# Antibody Fv mutations at a helical face of a MarR regulator

The binder covers a helical surface on a MarR-family DNA-binding transcriptional regulator from Halodesulfovibrio aestuarii. Two stretches, distant in sequence, form this surface, which mixes nonpolar, polar and acidic side chains. All structures and outcomes here reflect a computed view of the interface, and none is a laboratory measurement.

Target: MSQPSQTAHSIFSISALHAHCMKQLNAQLSVHGINFTEFMILQSLENAAENTMRRIELANAVNLTASGVTRVLHPMERIHLIEKRSNPRDARISLVKLTSAGKTIYADALITVESCAESLMAPLTSNQIETLTGLIKKLSV

Starting Fv: VH: QVQLVETGGGLVQPGGSLRLSCEASEISSTNYPMTWVRQAPGKGLEWVSLIFPRGSTSLSDSLKGRFTVSRDNSKNTMNLEMNSLRAGDTAVYYCARGGRRRPRRLEVWGQGTTVTVSS VL: AIQLTQSPSSLSASVGDRVTITCQATHDIKKFLNWYQQKPGKAPKLLIYDASKLHTGVPSRFSGSGFGTTFTFTISSLQPEDIATYFCHQDYDGQQIFGPGTKVEIK

Predicted starting complex, target first:
């Protein structure tokens, strides 16, 4: 077999597209002192009740392992974007809460992410973006 | 349409401090990112700092620890606190407003205020 | 850190001439390069963003092109009012950098 199948080639192209998008998002977000993974953590916490999530729920929300999310949260805590809290009714539960500073960074960084997404998607029409989103959703089940 | 006016420049001794202010003519400017850019005599443009609408900041790595940018949206102003000033900080300091969605496209500029650091 | 160079550092041309300025980046900055004009004694003015897009109100004789590390700014027919220094500027990462500038004069 001298050439990959069309199906395999599509997977390779998705991987390359992901790398392209992450490189640009991370570069643009660096003005806020965060990367895209950190942005997604802030977004998840912003959307959560009382801006608080269990650490394991947060890891699942951003597709990281438990150890992976802990490694990302450490520098975020050091710069005061998040704080760790114990559940007052069960000390075994590790909670992560968005700080006031974290909310500020998220709100400003969202502007950057929206601009970057617009730039990355600029070759596509609104209808094409809708179609693409639908196809991605089909693959994500 | 929107006008930016810088104030606070002047003569200061090495090691001294100075506060620059930039006032925007339109209250809508509180929804825009704002930037300080400086230009030493006969030299090029140097980015100093950026402040976003909600108050988060970015500062040139070379100026961290000495300069602080802030904004007061109730007064429609951006400020630059400059400490431990050196001869190399002598420049015209420009205020600029970025695009609302494009923070680093400096679409509106003030006329600048001159800072001179000299004995 | 990303650095920018410009060539030439200065040039002199006649009214009506085509003028070309090059900006080189040390890193791949994609399309995140802008061009500013600064007339003598005045504040800078944005001309071109995203390497090739004209800012509102900028005459069509100004154009830009490039992607990655090499970018070109062109004045198709130099006018007397175009006497200025032209700066490239990268906004790819969080440490914004201006190029050293290119001074354009009329012969």
């Amino acid at each position: 077999m001298s050439q990959p199948s069309q199906t395999a080639h599509s997977i390779f192209s998705i991987s390359a597209l992901h790398a392209h998008c992450m490189k640009q998002l991370n570069a643009q977000l660096s003005v806020h002192g965060i990367n895209f993974t950190e942005f997604m953590i802030l977004q998840s916490l912003e959307n959560a009740a009382e801006n608080t999530m269990r650490r394991i729920e947060l890891a699942n929300a951003v597709n990281l392992t438990a150890s992976g999310v802990t490694r990302v949260l450490h520098p975020m805590e050091r710069i005061h974007l998040i704080e760790k809290r114990s559940n007052p009714r069960d000390a075994r539960i590790s909670l992560v809460k968005l700080t006031s500073a974290g909310k500020t960074i998220y709100a400003d960084a969202l502007i950057t992410v929206e601009s970057c997404a617009e730039s990355l998607m600029a070759p596509l029409t609104s209808n094409q973006i809708e179609t693409l989103t639908g196809l991605i959703k089909k693959l994500s089940v | 349409q929107v006008q930016l006016v810088e104030t606070g420049g002047g003569l200061v001794q090495p090691g001294g401090s100075l506060r620059l202010s930039c006032e925007a003519s339109e209250i809508s400017s509180t929804n825009y990112p704002m930037t300080w850019v400086r230009q030493a005599p006969g030299k090029g443009l140097e980015w100093v700092s950026l402040i976003f609408p909600r108050g988060s900041t970015s500062l040139s790595d070379s100026l961290k620890g000495r300069f602080t940018v802030s904004r007061d949206n109730s007064k429609n102003t951006m400020n630059l606190e400059m400490n431990s000033l050196r001869a190399g900080d002598t420049a015209v300091y420009y205020c600029a407003r970025g695009g609302r969605r494009r923070p680093r496209r400096l679409e509106v500029w003030g006329q600048g205020t001159t800072v001179t650091v000299s004995s | 850190a990303i650095q920018l160079t410009q060539s030439p550092s200065s040039l002199s041309a006649s009214v009506g001439d085509r003028v070309t300025i090059t900006c080189q980046a040390t890193h791949d900055i994609k399309k995140f390069l802008n061009w500013y004009q600064q007339k003598p004694g005045k504040a800078p003015k944005l001309l071109i963003y995203d390497a090739s897009k004209l800012h509102t109100g900028v005459p069509s004789r100004f154009s830009g092109s490039g992607f990655g590390t090499t970018f070109t700014f062109t004045i198709s027919s130099l006018q007397p009012e175009d006497i200025a220094t032209y700066f490239c500027h990268q906004d790819y990462d969080g440490q914004q950098i201006f190029g050293p500038g290119t001074k354009v004069e009329i012969k």

Numbering is sequential along each chain. Binder residues carry VH or VL, and unprefixed residues are the target's. Each candidate is compared with the reference, the best design so far.

Initially, VH F52 lies against V31, H32 and D108, while VH R54 and VH S56 hydrogen-bond to D108. CDR-H3 reaches Q28, V31, S115 and E118, and VL mainly meets the stretch from Q24 to S30.

## CDR-H2 and the light-chain edge

Where VH S56->K is made, predicted affinity falls sharply. The serine hydrogen-bonds to D108 through both backbone and side chain. Lysine keeps the backbone bond but reaches across to V31 and H32, and the pose shifts, taking VL F32 off Q24 and Q28. A positive charge might seem to suit D108, but a short hydrogen-bonding group appears to fit better.

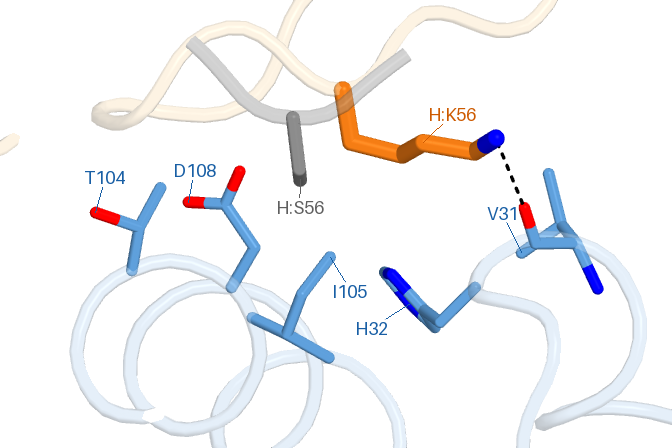
VH S56->K near V31, H32 and D108, with the old side chain gray, the new one orange and target residues blue. The close-ups each come from a single predicted structure, whose polar contacts are dashed; the text counts only contacts that most of the models share.

VH F52->D, when placed in the reference, shifts predicted binding very unfavorably. No reliable pose emerges. Aspartate removes the ring that covers V31, H32 and D108, and probably brings a repelling charge close to D108.

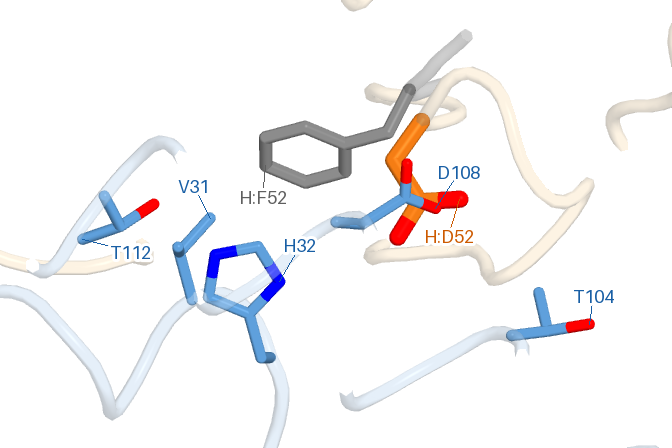
VH F52->D near V31, H32 and D108, with the variant laid onto the earlier pose.

Assuming the binder acquires VH F52->L, VH R102->Y and VL Y92->R, the complex is expected to be far less stable. Its placement is again uncertain. The mutations disturb the ring on V31, an arginine's hydrogen bond to S115 and a tyrosine's packing on A27, so the loss cannot be assigned to one.

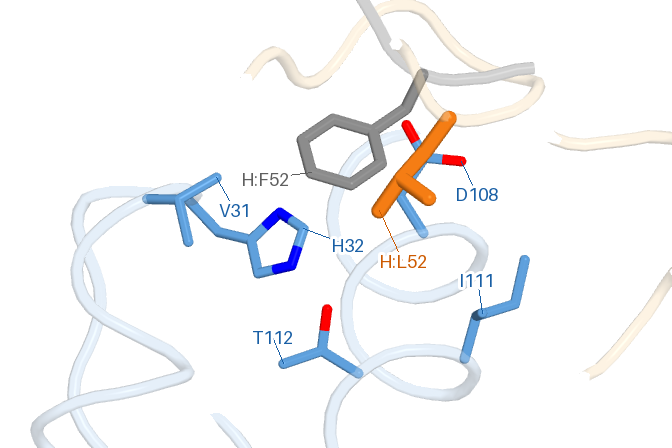
VH F52->L near V31, H32, D108 and I111.

After VL F32->S, the modelled affinity is about the same, and the mutation is not kept. Serine gives up the ring's packing on Q24 and Q28, and CDR-L3 loses backbone bonds to Q28 and S30. Meanwhile VH F52 and VH P53 gain I111, and VH G55 bonds to D108, which may compensate.

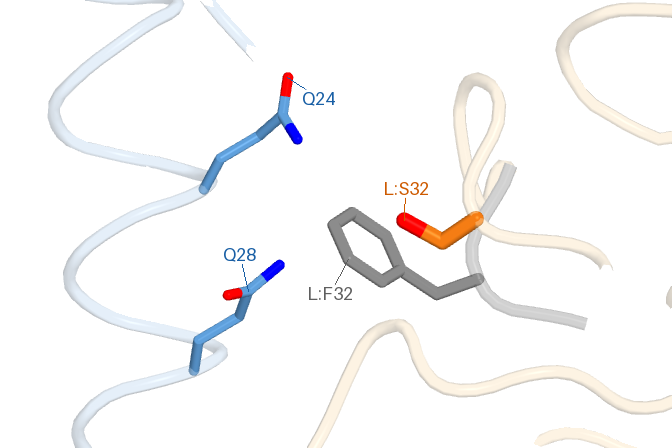
VL F32->S near Q24 and Q28.

As long as VH S56->D, VH R100->Y and VL Y92->D are included, the binder is predicted to underperform the reference badly. It adopts a different pose: VH D56 meets A49, while VH Y100 and VL D92 only graze the target. Replacing serine with an acid beside D108 is a plausible cause, though not an isolated one.

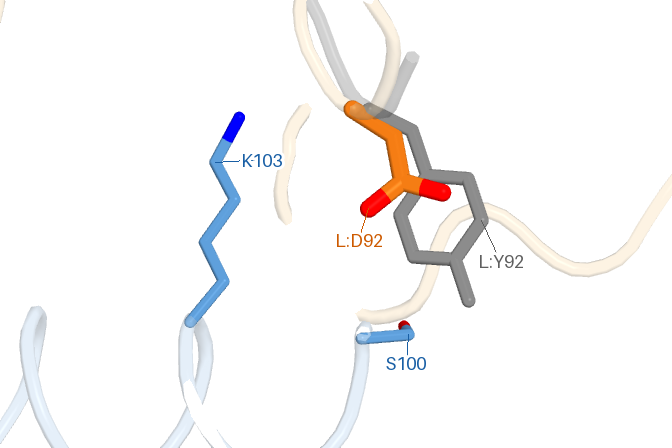
VL Y92->D near S100 and K103, with the old binder laid onto the new pose.

## CDR-H3 and the neighboring loops

In a word, the prediction for VH P103->F is better, and this candidate becomes the reference. Proline makes no lasting contact, whereas phenylalanine packs on I111 and S115. The pose shifts, bringing VH F52 and VH P53 onto I111, VH R54 onto T104 and VL Y92 over to S119. Burying I111 seems to outweigh the lost salt bridge from VH R101 to E118 and hydrogen bond from VH R104 to Q28.

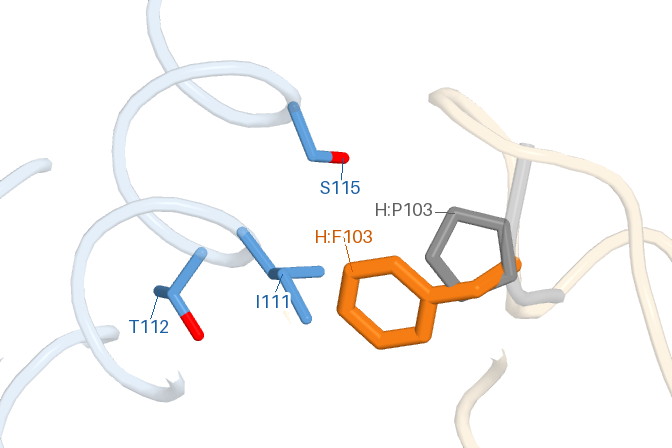
VH P103->F near I111 and S115, with the old binder laid onto the new pose.

Where VH R54->K, VL Y92->L and VL D93->E are made, predicted affinity is roughly preserved, and the reference stands. Lysine reproduces arginine's packing on T104 and D108, along with its backbone bond. VL L92 bonds through its backbone to Q28 instead of S119, and VL E93 stays peripheral. VH R102 loses its links to S115, E118 and S119, perhaps offset as VH R104 regains Q28.

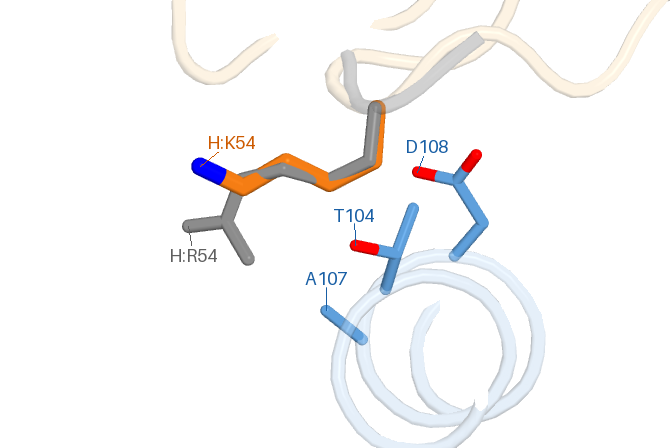
VH R54->K near T104, A107 and D108.

VH F52->H, introduced into the reference, moves predicted binding steeply downward. The binder has no well-defined position. Histidine is aromatic but smaller and more polar, suggesting that a ring alone is not enough for the patch formed by V31, H32, D108 and I111.

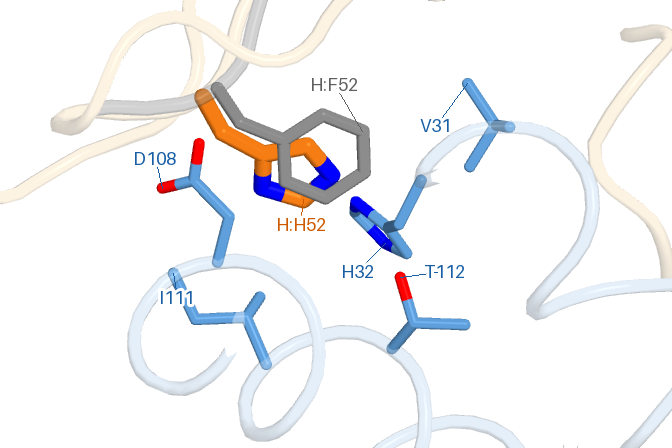
VH F52->H near V31, H32, D108 and I111, with the variant laid onto the earlier pose.

Assuming the binder takes on VH F52->S, VH R101->T and VH F103->Y, the computed complex is much less stable. No dependable pose is found. Both phenylalanines on I111 change, as does the arginine lying along E114. Losing VH F52 could suffice, so this says little about the other two mutations.

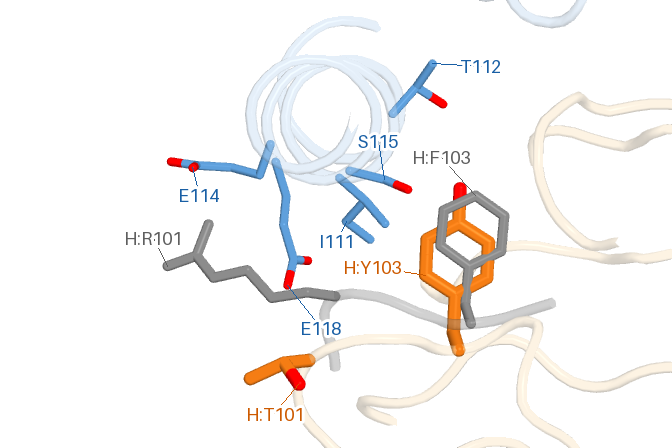
VH F103->Y and VH R101->T near I111, E114 and S115, with the variant laid onto the earlier pose.

After VH S58->L, VH R100->E and VH R104->V, the predicted affinity is lower. Leucine contacts V31 just as serine does, and the two replaced arginines lose their faint contacts. VH S56 stops packing on H32, and VH R102 trades its salt bridge with E118 for packing. Making CDR-H3 less positive may suit this acidic helix poorly, but no mutation is tested separately.

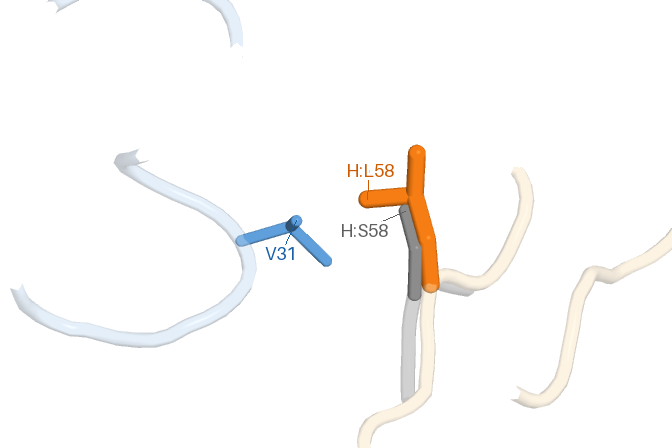
VH S58->L near V31.

## The loops around D108, I111 and S119

As long as VH P53->K is included, the binder is expected to trail the reference by a wide margin. Proline packs on I111, whereas lysine merely brushes D108. The flexible, charged chain gives up a nonpolar contact and may also loosen the CDR-H2 turn.

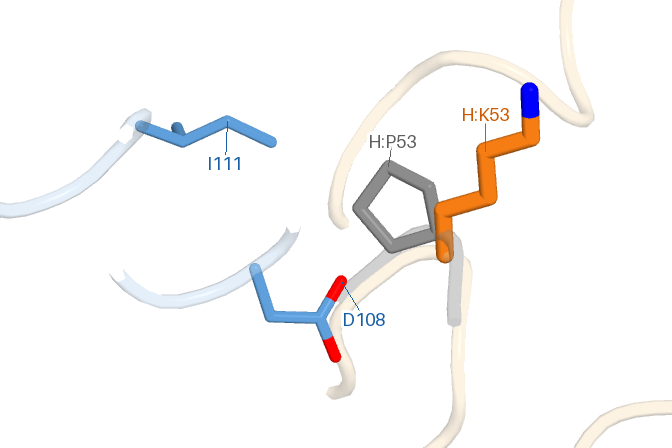
VH P53->K near D108 and I111.

Summed up briefly, the prediction for VH F52->Y, VH G55->S and VL Y92->D is far worse. The pose cannot be established with confidence. An added hydroxyl might crowd the VH F52 site, serine might strain the backbone that bonds to D108, and aspartate removes the ring on S119. These effects cannot be separated.

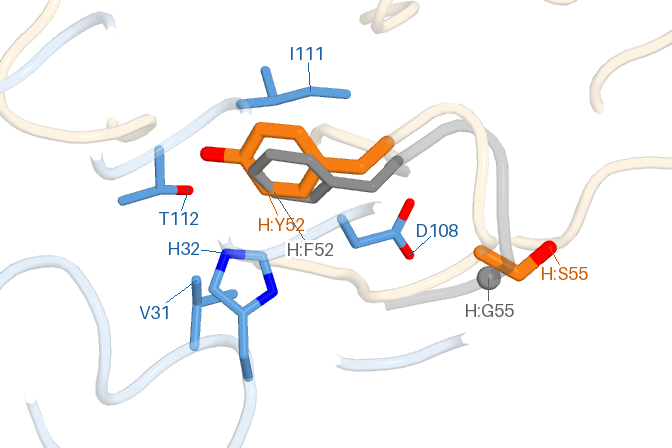
VH F52->Y and VH G55->S near V31, H32, D108 and I111, with the variant laid onto the earlier pose.

Where VH S28->T, VH T57->A and VH R100->G are made, predicted affinity climbs, and all three pass into the reference. VH T28 remains off the target, VH A57 skims V31 as threonine does, and VH G100 loses a slight touch on I111. The only new contact is VH R102 packing on E118. Glycine may let CDR-H3 settle, but the contacts do not explain the gain or credit any one mutation.

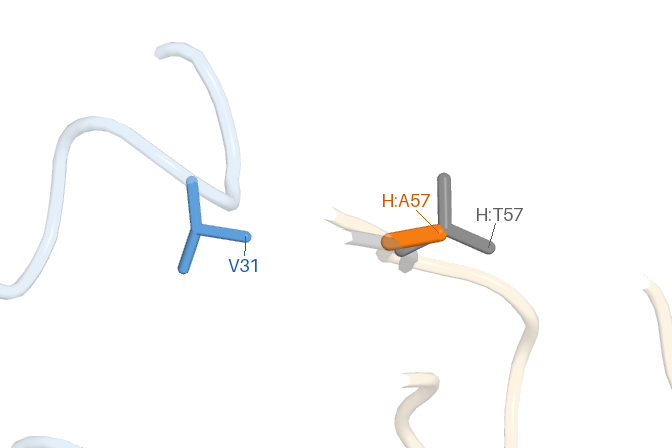
VH T57->A near V31.

VH N31->M, VH G55->Q and VH S56->N, when placed in the reference, shift predicted binding very unfavorably. VH M31 stays marginal beside I111. VH Q55 loses the backbone bond to D108, and VH N56 keeps its own but loses the side-chain bonds to H32 and D108. The pose shifts and VH R54 leaves T104, consistent with a turn that needs small residues.

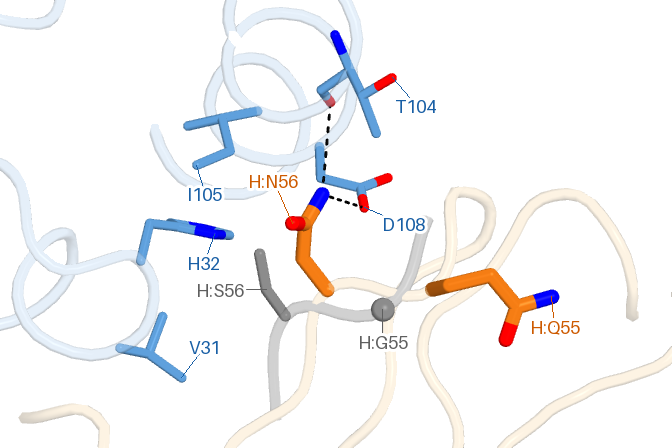
VH S56->N and VH G55->Q near V31, H32 and D108.

Assuming the binder acquires VH T30->G, VL D91->E and VL Y92->K, the complex is predicted to be far less stable. VH position 30 has no steady contact either way, but both VL residues leave S119. VH R101 also loses its salt bridge with E114, and VH R54 leaves A107. New bonds from VH R104 to S115 apparently do not compensate.

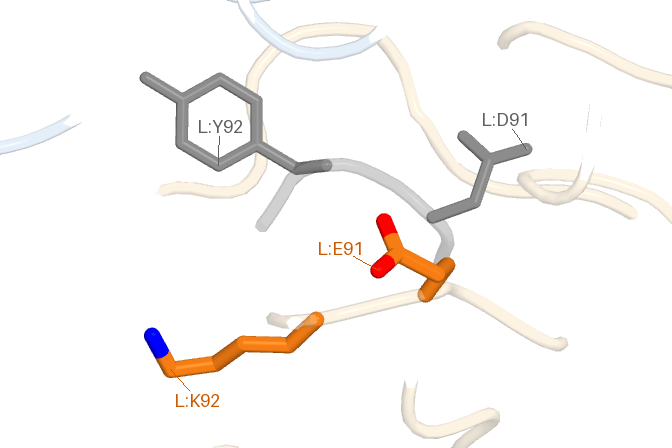
VL Y92->K and VL D91->E, with the old binder laid onto the new pose and no target residue close enough to be drawn.

## What the target surface favors

The best design carries VH S28->T, VH T57->A, VH R100->G and VH P103->F. It is predicted to bind far better than the starting Fv, with a confidently modelled interface.

Final Fv: VH: QVQLVETGGGLVQPGGSLRLSCEASEITSTNYPMTWVRQAPGKGLEWVSLIFPRGSASLSDSLKGRFTVSRDNSKNTMNLEMNSLRAGDTAVYYCARGGGRRFRRLEVWGQGTTVTVSS VL: AIQLTQSPSSLSASVGDRVTITCQATHDIKKFLNWYQQKPGKAPKLLIYDASKLHTGVPSRFSGSGFGTTFTFTISSLQPEDIATYFCHQDYDGQQIFGPGTKVEIK

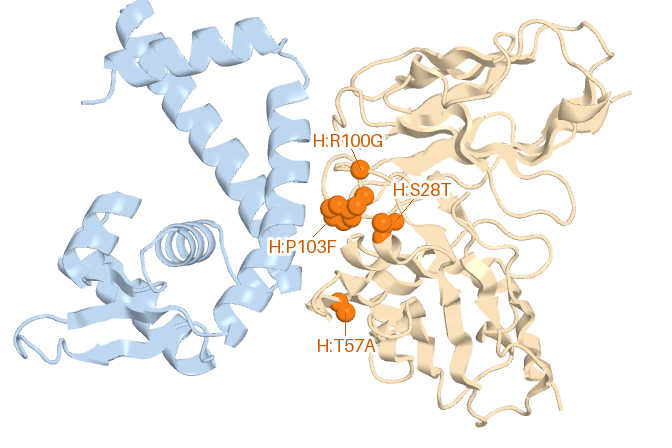
The whole final complex, with the target pale blue, the binder pale orange and side chains that differ from the start as orange spheres.

The predictions favor nonpolar rings around I111, supplied by VH F52, VH P53 and VH F103, with VH P33 alongside. VH F52 also covers V31 and H32, and every candidate replacing it lacks a reliable pose. D108 appears to suit backbone hydrogen bonds from a compact turn, with glycine at VH 55 and serine at VH 56. VH 54 seems to accept either arginine or lysine.

Farther along the helix, VH R101 and VH R102 supply long, basic side chains for E114, S115, E118 and S119. The VL rings F32 and Y92 rest by S119 but look more replaceable, although every combination placing a charge at VL 92 fares poorly. Above all, the predictions argue against replacing VH F52, putting lysine at VH 53 or enlarging VH 56, even with a charge that complements the target.